# Side-chain swaps in an antibody Fv against an FHA domain protein

Target, an FHA domain-containing protein from Pirellulaceae: MKIKLLCQNALASPREITIDRFPIELGRGVAVGVRIDDRWLSRRHCELTMCGESVVVRDLGSSHGTYVNGQRLTAGVALDEGDELQIGLSHFIVEYQDERAKLHDSAGFDAAVV

Starting Fv: VH: QVQLVQSGAEVKKPGSSVKVSCKASGGSSFRHGASWVRQAPGQGLEWMGWIILLLGTTNYAQKFQGRVIITADESSNTAYMELNSLKSEDTAVYYCAKILLIYDDVETGSPTEVFGIWGQGTMVTVSS VL: DIVLTQTPLSLPVSLGDQASISCRSSQSLVDSNGNTYLHWYLQKPGQSPKLLIYKVSKRFSGVPDRFSGSGSGTDFTLKISRVEAEDLGVYFCSQGLDFSAITFGAGTKLELK

A model of the two together, with the target as the first chain:
Amino acid sequence: MKIKLLCQNALASPREITIDRFPIELGRGVAVGVRIDDRWLSRRHCELTMCGESVVVRDLGSSHGTYVNGQRLTAGVALDEGDELQIGLSHFIVEYQDERAKLHDSAGFDAAVV
Amino acid sequence: QVQLVQSGAEVKKPGSSVKVSCKASGGSSFRHGASWVRQAPGQGLEWMGWIILLLGTTNYAQKFQGRVIITADESSNTAYMELNSLKSEDTAVYYCAKILLIYDDVETGSPTEVFGIWGQGTMVTVSS
Amino acid sequence: DIVLTQTPLSLPVSLGDQASISCRSSQSLVDSNGNTYLHWYLQKPGQSPKLLIYKVSKRFSGVPDRFSGSGSGTDFTLKISRVEAEDLGVYFCSQGLDFSAITFGAGTKLELK
């Protein structure tokens, strides 16, 4: 499972961030798996975790919060295709990658598996 | 902002069918599912069923089993509810809702499925 | 199906009052992991329902802290510490323990006396 974070303000470096290992932390600090150069991010800002076939985001106690579709997180939330993730001044659109669509499209094939 | 926009009001005769659409706009999808809930005039909320695209499954309330068909089109980001063999008792506002999965503990906690975002509702009137 | 019984069906209040709404379930809403799947929705006049509280006591994003939920097993309560005009409407409890047969209470109308 891969997920892309597509940066919405293109004046920032052309930032397509691909994430293919979970769990992973996002933030400004050197210890996180995904560093984002945004001075409004906490060093350890939020975490992405794989739960089943869903990527779940949770806030790690950030100073300015983690927002999904304009709503500040108070718990982990599974990301939908096309959701907007906002951390600091950075806005990303969530895109699921790879065999996700094939698994769904093959639901009829899976029913015939036995 | 994520919004669910439903198709317009409908007036139907008994015995006919209605199909209500629900389009997610503002950059989100029905990956974790859509649910349909109706409300007859002056009455409470009645769950009709859901579709969960990620699992490829549908589930219907027993009362509607055999009369309701819930589908979704990923390419247009639209969910649908079709209710067949309409009766006057089916006069109601029909709501779609986007299913959100909330995790209080991401390590091994089960998700909590909630109806977190609702459409504006579609009035369906069944009269002779 | 799991039946949810709300009391009262109508709750007249003055602004600034404390309000308390009860929801009683026909069976326990606790799963094998100890999670309790009782939720509260508010439908304001002329609007769609909106989620207020999930899993008994957890406020959804943007919900003011004057709303609190409590209870266990089969008996649940929603409290509003100081009713404001924007809180008027119909409150529904809902159970998600059986996600294949979701049910709602009949609603409690919070209205000015």

The site centred on the target's strands carrying Cys51, Ser54, Val56 and Gly76 to Ala78, and the adjoining acidic stretch of Asp80, Glu81 and Asp83. CDR-H3 lay along the strands, CDR-H1 faced the acidic stretch, and CDR-L2 reached the target's Gln71 and Arg72. Numbering is sequential along each chain, rather than Kabat or IMGT.

Every structure and binding effect here was computed, and nothing was measured. Each mutant was compared with the incumbent, the best design up to that point.

## 1. VH E113F

The predicted effect of VH E113F on binding was detrimental. Neither Glu113 nor the phenylalanine replacing it in CDR-H3 had a steady target contact, so the contacts did not explain the loss.

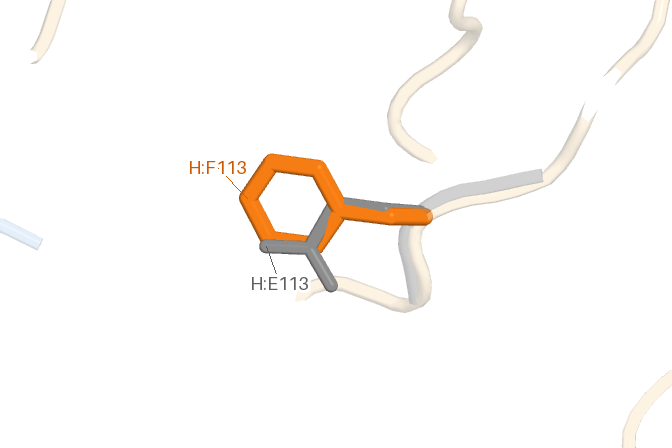
VH E113F, with no target residue close enough to draw; in the close-ups, the old side chain is gray, the new one orange and target residues blue. These views use one predicted model apiece and draw its polar contacts as dashes; some don't hold up in repeat predictions, and the text doesn't count them.

## 2. VH Y103H

It seemed that VH Y103H left predicted affinity far lower. Tyr103, in CDR-H3, had rested against the target's Cys51, Val56 and Gly76 and shared a backbone hydrogen bond with Gly76. With histidine, the complex could not be placed reliably. Its smaller, more polar ring was probably a poor cover for this greasy patch.

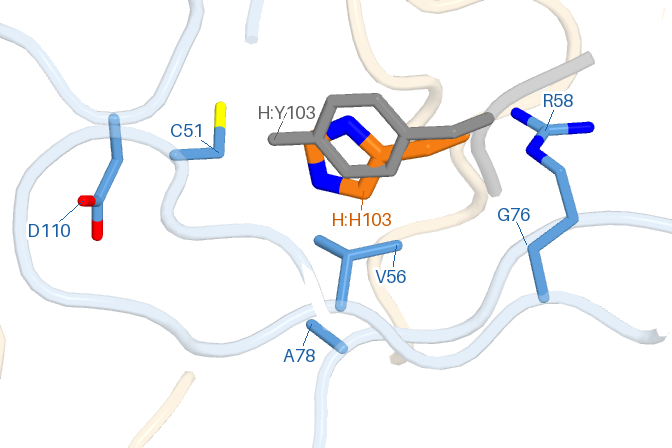
VH Y103H with the target's Cys51, Val56, Arg58, Gly76, Ala78 and Asp110.

## 3. VH Y103D

Taken alone, VH Y103D was expected to bind much less tightly than the incumbent. The tyrosine's packing gave way to an uncertain binding mode. Aspartate is short and costly to strip of water, and the target's Cys51 and Val56 presumably offered little in return.

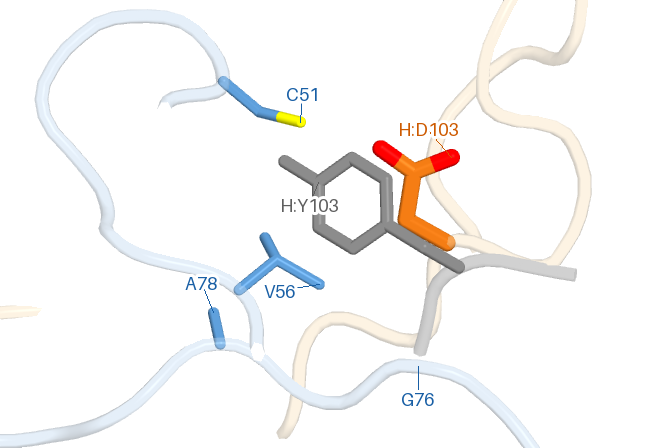
VH Y103D, laid onto the earlier pose, with the target's Cys51, Val56, Gly76 and Ala78.

## 4. VH Y103K

The modelled effect of VH Y103K was strongly detrimental. Again no dependable pose emerged. Lysine has a long hydrocarbon stem, but it is flexible and ends in a charge. With both charges faring badly, the missing nonpolar ring looked a likelier cause than the sign of the charge.

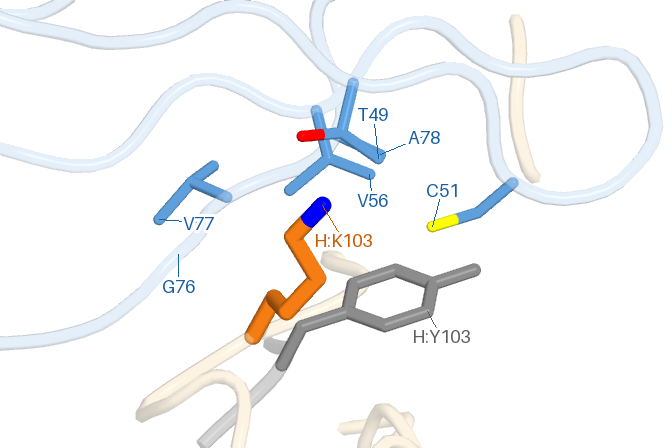
VH Y103K, laid onto the earlier pose, with the target's Thr49, Cys51, Val56 and Gly76 to Ala78.

## 5. VH R31Q

VH R31Q appeared to leave computed affinity far lower. Arg31, in CDR-H1, had hydrogen-bonded to the backbone of the target's Glu53 and lain against Asp80 and Tyr96. Glutamine left the docking uncertain, although it removed a like charge near the target's Arg100. Arginine's reach and positive charge probably mattered more in these largely acidic surroundings.

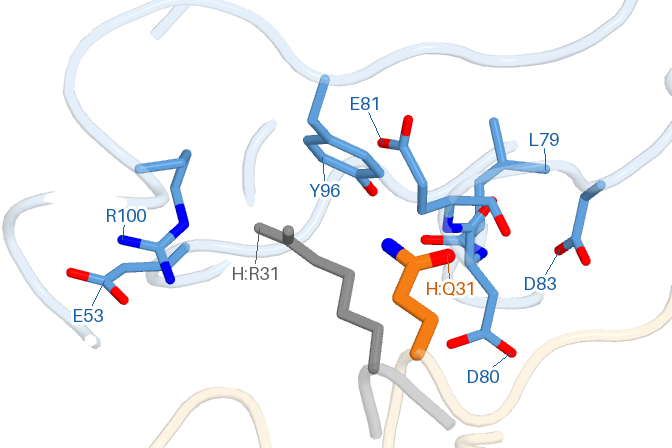
VH R31Q, laid onto the earlier pose, with target residues including Glu53, Asp80, Tyr96 and Arg100.

## 6. VH Y103V

On its own, VH Y103V was predicted to bind far more weakly than the incumbent. It too yielded no trustworthy pose. Valine is nonpolar, so hydrophobicity alone was apparently insufficient: a short, branched side chain probably could not span the target's Cys51, Val56 and Gly76 as tyrosine had.

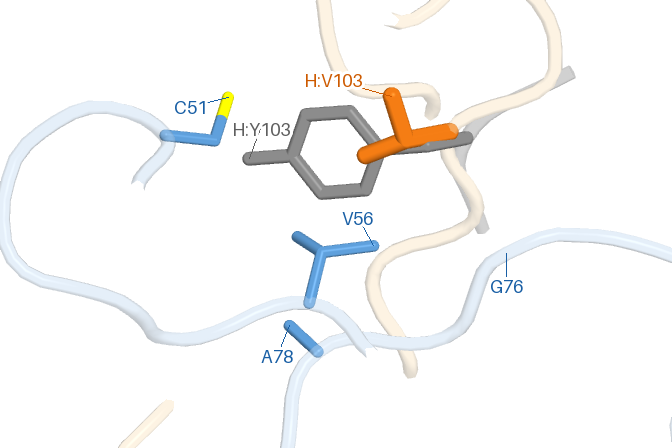
VH Y103V with the target's Cys51, Val56, Gly76 and Ala78.

## 7. VL S61V

The computed effect of VL S61V on binding was unfavorable. Ser61, at the CDR-L2 edge of the interface, had hydrogen-bonded to the target's Gln71 and to the backbone of Arg72. Valine, lacking a hydroxyl, merely leaned on Gln71, which was apparently a poor trade at this polar rim.

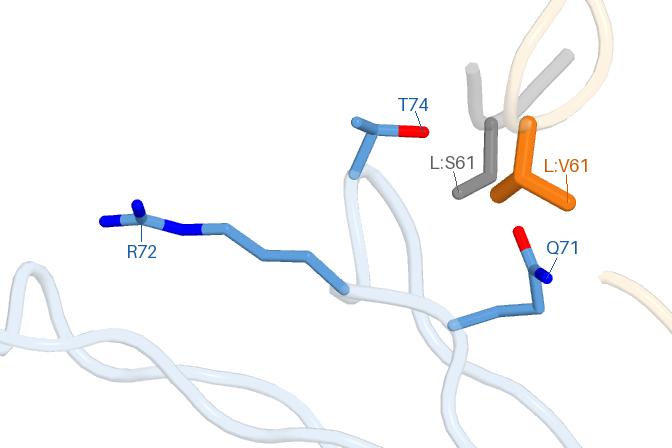
VL S61V with the target's Gln71, Arg72 and Thr74.

## 8. VH L53Q

It seemed that VH L53Q left predicted affinity higher, and this mutant became the incumbent. Neither leucine nor glutamine at this CDR-H2 position held a steady target contact. Elsewhere, VH Arg31 gained a backbone hydrogen bond to the target's Asp80, while VL Ser61 lost its bond to Gln71. A polar residue may have suited the loop better, but the contacts gave no clear cause.

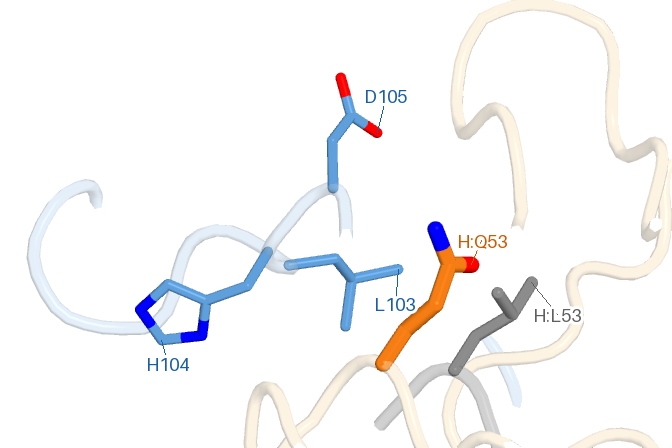
VH L53Q with the target's Leu103, His104 and Asp105.

## 9. VH E113F

Added to the L53Q design, VH E113F was expected to bind much less tightly than the incumbent. The position still had no steady target contact with either residue, but this time the pose shifted. Losing on both backgrounds suggested an indirect role for Glu113, perhaps in shaping CDR-H3.

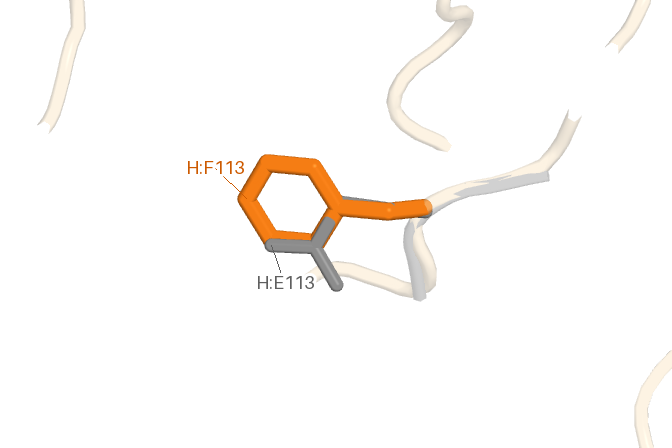
VH E113F, with no target residue near enough to draw.

## 10. VL F99P

The predicted effect of VL F99P was severely detrimental. This CDR-L3 position did not steadily touch the target before or after the swap. Proline removes an aromatic ring and restricts the backbone, so it may have disturbed the Fv itself, though the contacts could not show that.

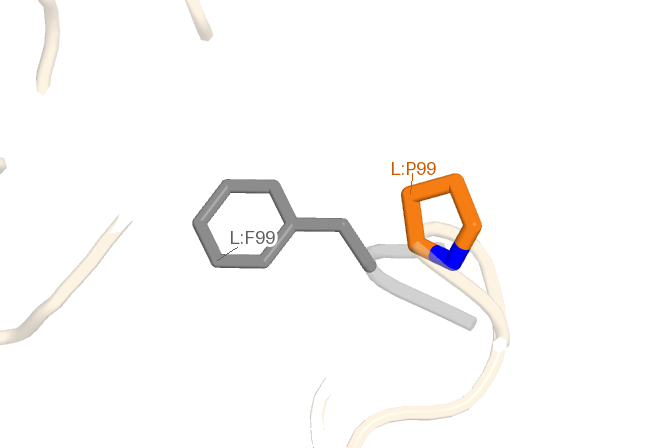
VL F99P, with no target residue near enough to draw.

## 11. VH L55R

VH L55R appeared to leave modelled affinity higher, and it joined L53Q in the incumbent. Neither Leu55 nor Arg55, in CDR-H2, made a steady target contact. The backbone bond from VH Arg31 to the target's Asp80 disappeared, so an improvement did not require it. Shedding another leucine, or adding positive charge toward an acidic site, may have helped, but both were guesses.

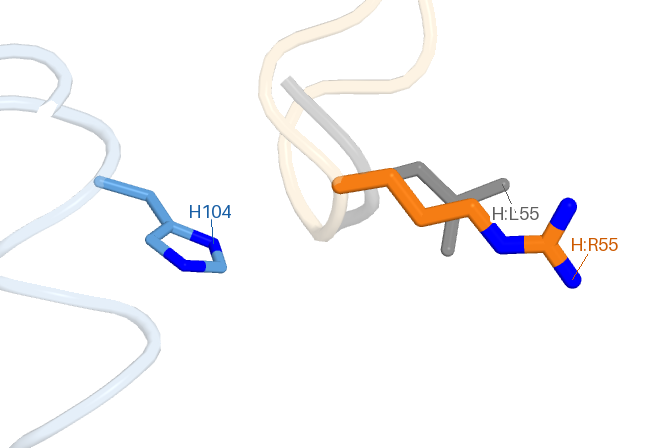
VH L55R with the target's His104.

## 12. VL L97S

Taken alone, VL L97S was expected to bind about as tightly as the incumbent, and it was not kept. Neither residue at this CDR-L3 position engaged the target steadily. Trading leucine for something polar was evidently no general recipe for improvement.

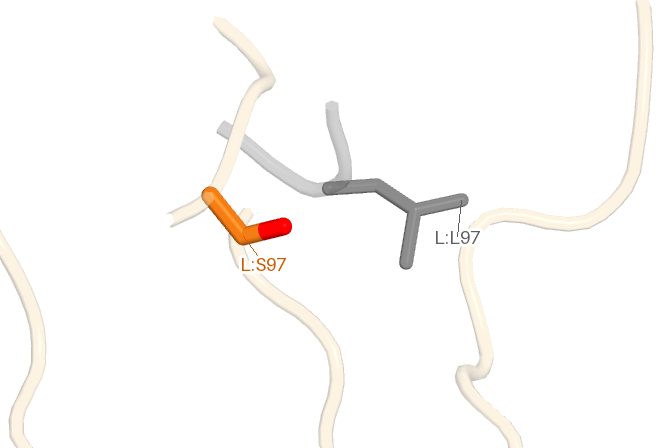
VL L97S, with the old binder laid onto the new pose and no target residue near enough to draw.

## 13. VH F30N

The computed effect of VH F30N on binding was strongly unfavorable. Both Phe30 and Asn30, in CDR-H1, only grazed the target's Asp80, yet the pose moved. VH Leu54 lost contact with the target's Glu53, while VH Val106 reached Thr49, VL Phe60 reached Gln71, and VH Arg31 regained its backbone bond to Asp80. These additions did not compensate, perhaps because the phenyl ring had been bracing CDR-H1.

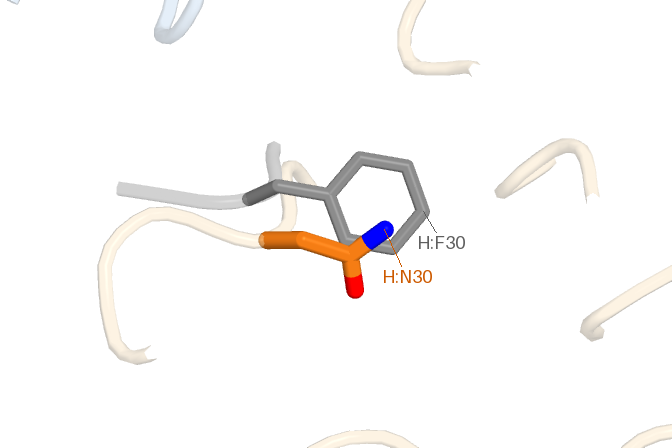
VH F30N, with no target residue near enough to draw.

## 14. VL F99P

Retried on the L53Q/L55R design, VL F99P seemed to leave predicted affinity lower, though less drastically than before. Once more, neither residue had a steady target contact. The repeated loss was consistent with a structural cost within CDR-L3.

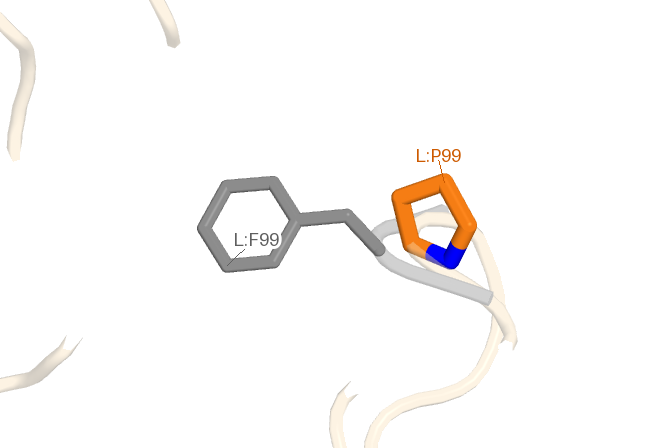
VL F99P, with no target residue near enough to draw.

## 15. VH Y103F

On its own, VH Y103F was predicted to bind about as tightly as the incumbent, which stayed in place. Phenylalanine preserved both the packing against the target's Cys51, Val56 and Gly76 and the backbone bond with Gly76. The hydroxyl thus looked dispensable. Set beside histidine, aspartate, lysine and valine, this pointed to the large, nonpolar ring as the useful feature.

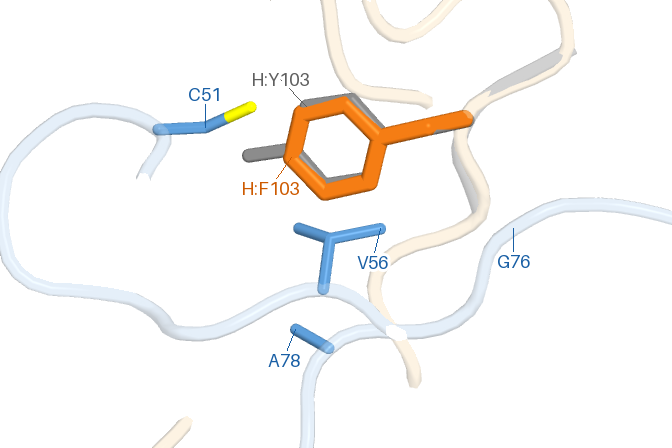
VH Y103F with the target's Cys51, Val56, Gly76 and Ala78.

## 16. VH H32Y

The modelled effect of VH H32Y on binding was detrimental. His32, in CDR-H1, had hydrogen-bonded to the target's Ser54 and Asp80, the latter also through its backbone, and had nestled against Ser54 and Ala78. Tyrosine extended that packing to Leu79 and Asp80, but its hydrogen bonds went instead to Tyr96 and the backbone of Leu79.

Nearby, VH Gly27 gained a backbone bond with the target's Asp83, VH Ser29 and the Arg31 backbone bonded to Asp80, and VH Leu54 left Glu53. Histidine's compact fit between Ser54 and Asp80 was probably worth more than the new contacts.

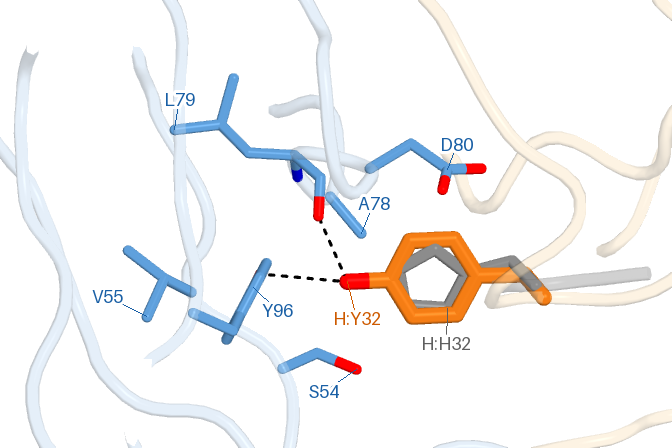
VH H32Y with the target's Ser54, Val55, Ala78, Leu79, Asp80 and Tyr96.

## What the target wanted

The best design carried VH L53Q/L55R. It had a confidently modelled interface and was predicted to bind far better than the start.

Final Fv: VH: QVQLVQSGAEVKKPGSSVKVSCKASGGSSFRHGASWVRQAPGQGLEWMGWIIQLRGTTNYAQKFQGRVIITADESSNTAYMELNSLKSEDTAVYYCAKILLIYDDVETGSPTEVFGIWGQGTMVTVSS VL: DIVLTQTPLSLPVSLGDQASISCRSSQSLVDSNGNTYLHWYLQKPGQSPKLLIYKVSKRFSGVPDRFSGSGSGTDFTLKISRVEAEDLGVYFCSQGLDFSAITFGAGTKLELK

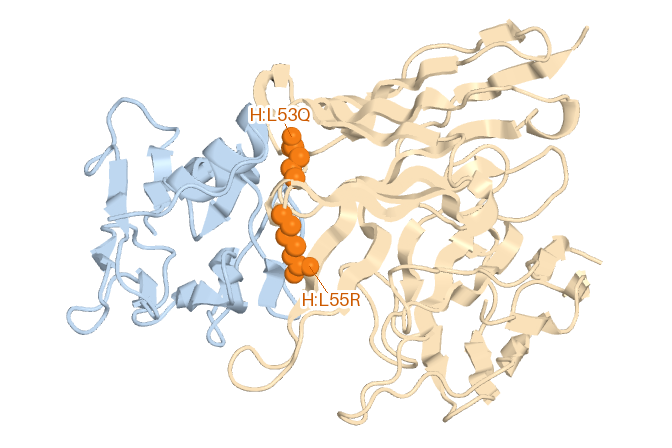
The final complex, with the target pale blue, the binder pale orange and the changed side chains as orange spheres.

In CDR-H3, the predictions favored tyrosine or phenylalanine at VH 103, covering the target's Cys51, Val56 and Gly76. In CDR-H1, they favored histidine at VH 32 for Ser54 and Asp80, and arginine at VH 31, which in the final model also formed a salt bridge with the target's Asp98. At VL 61, serine's hydroxyl was preferred to valine.

Other final contacts were never tested by swaps. VH Ser28 and Ser29 hydrogen-bonded to the target's Asp83 and Glu81, respectively, and VH Lys98 paired with Asp80. VH Leu100 and Leu101 lay against Val77 and Ala78.

The predicted gains came from glutamine at VH 53 and arginine at VH 55, neither with a steady target contact. The predictions argued against small, charged or strongly polar residues at VH 103, glutamine at VH 31 and tyrosine at VH 32. They also favored leaving VH Phe30, VH Glu113 and VL Phe99 alone, even though these made little or no contact with the target.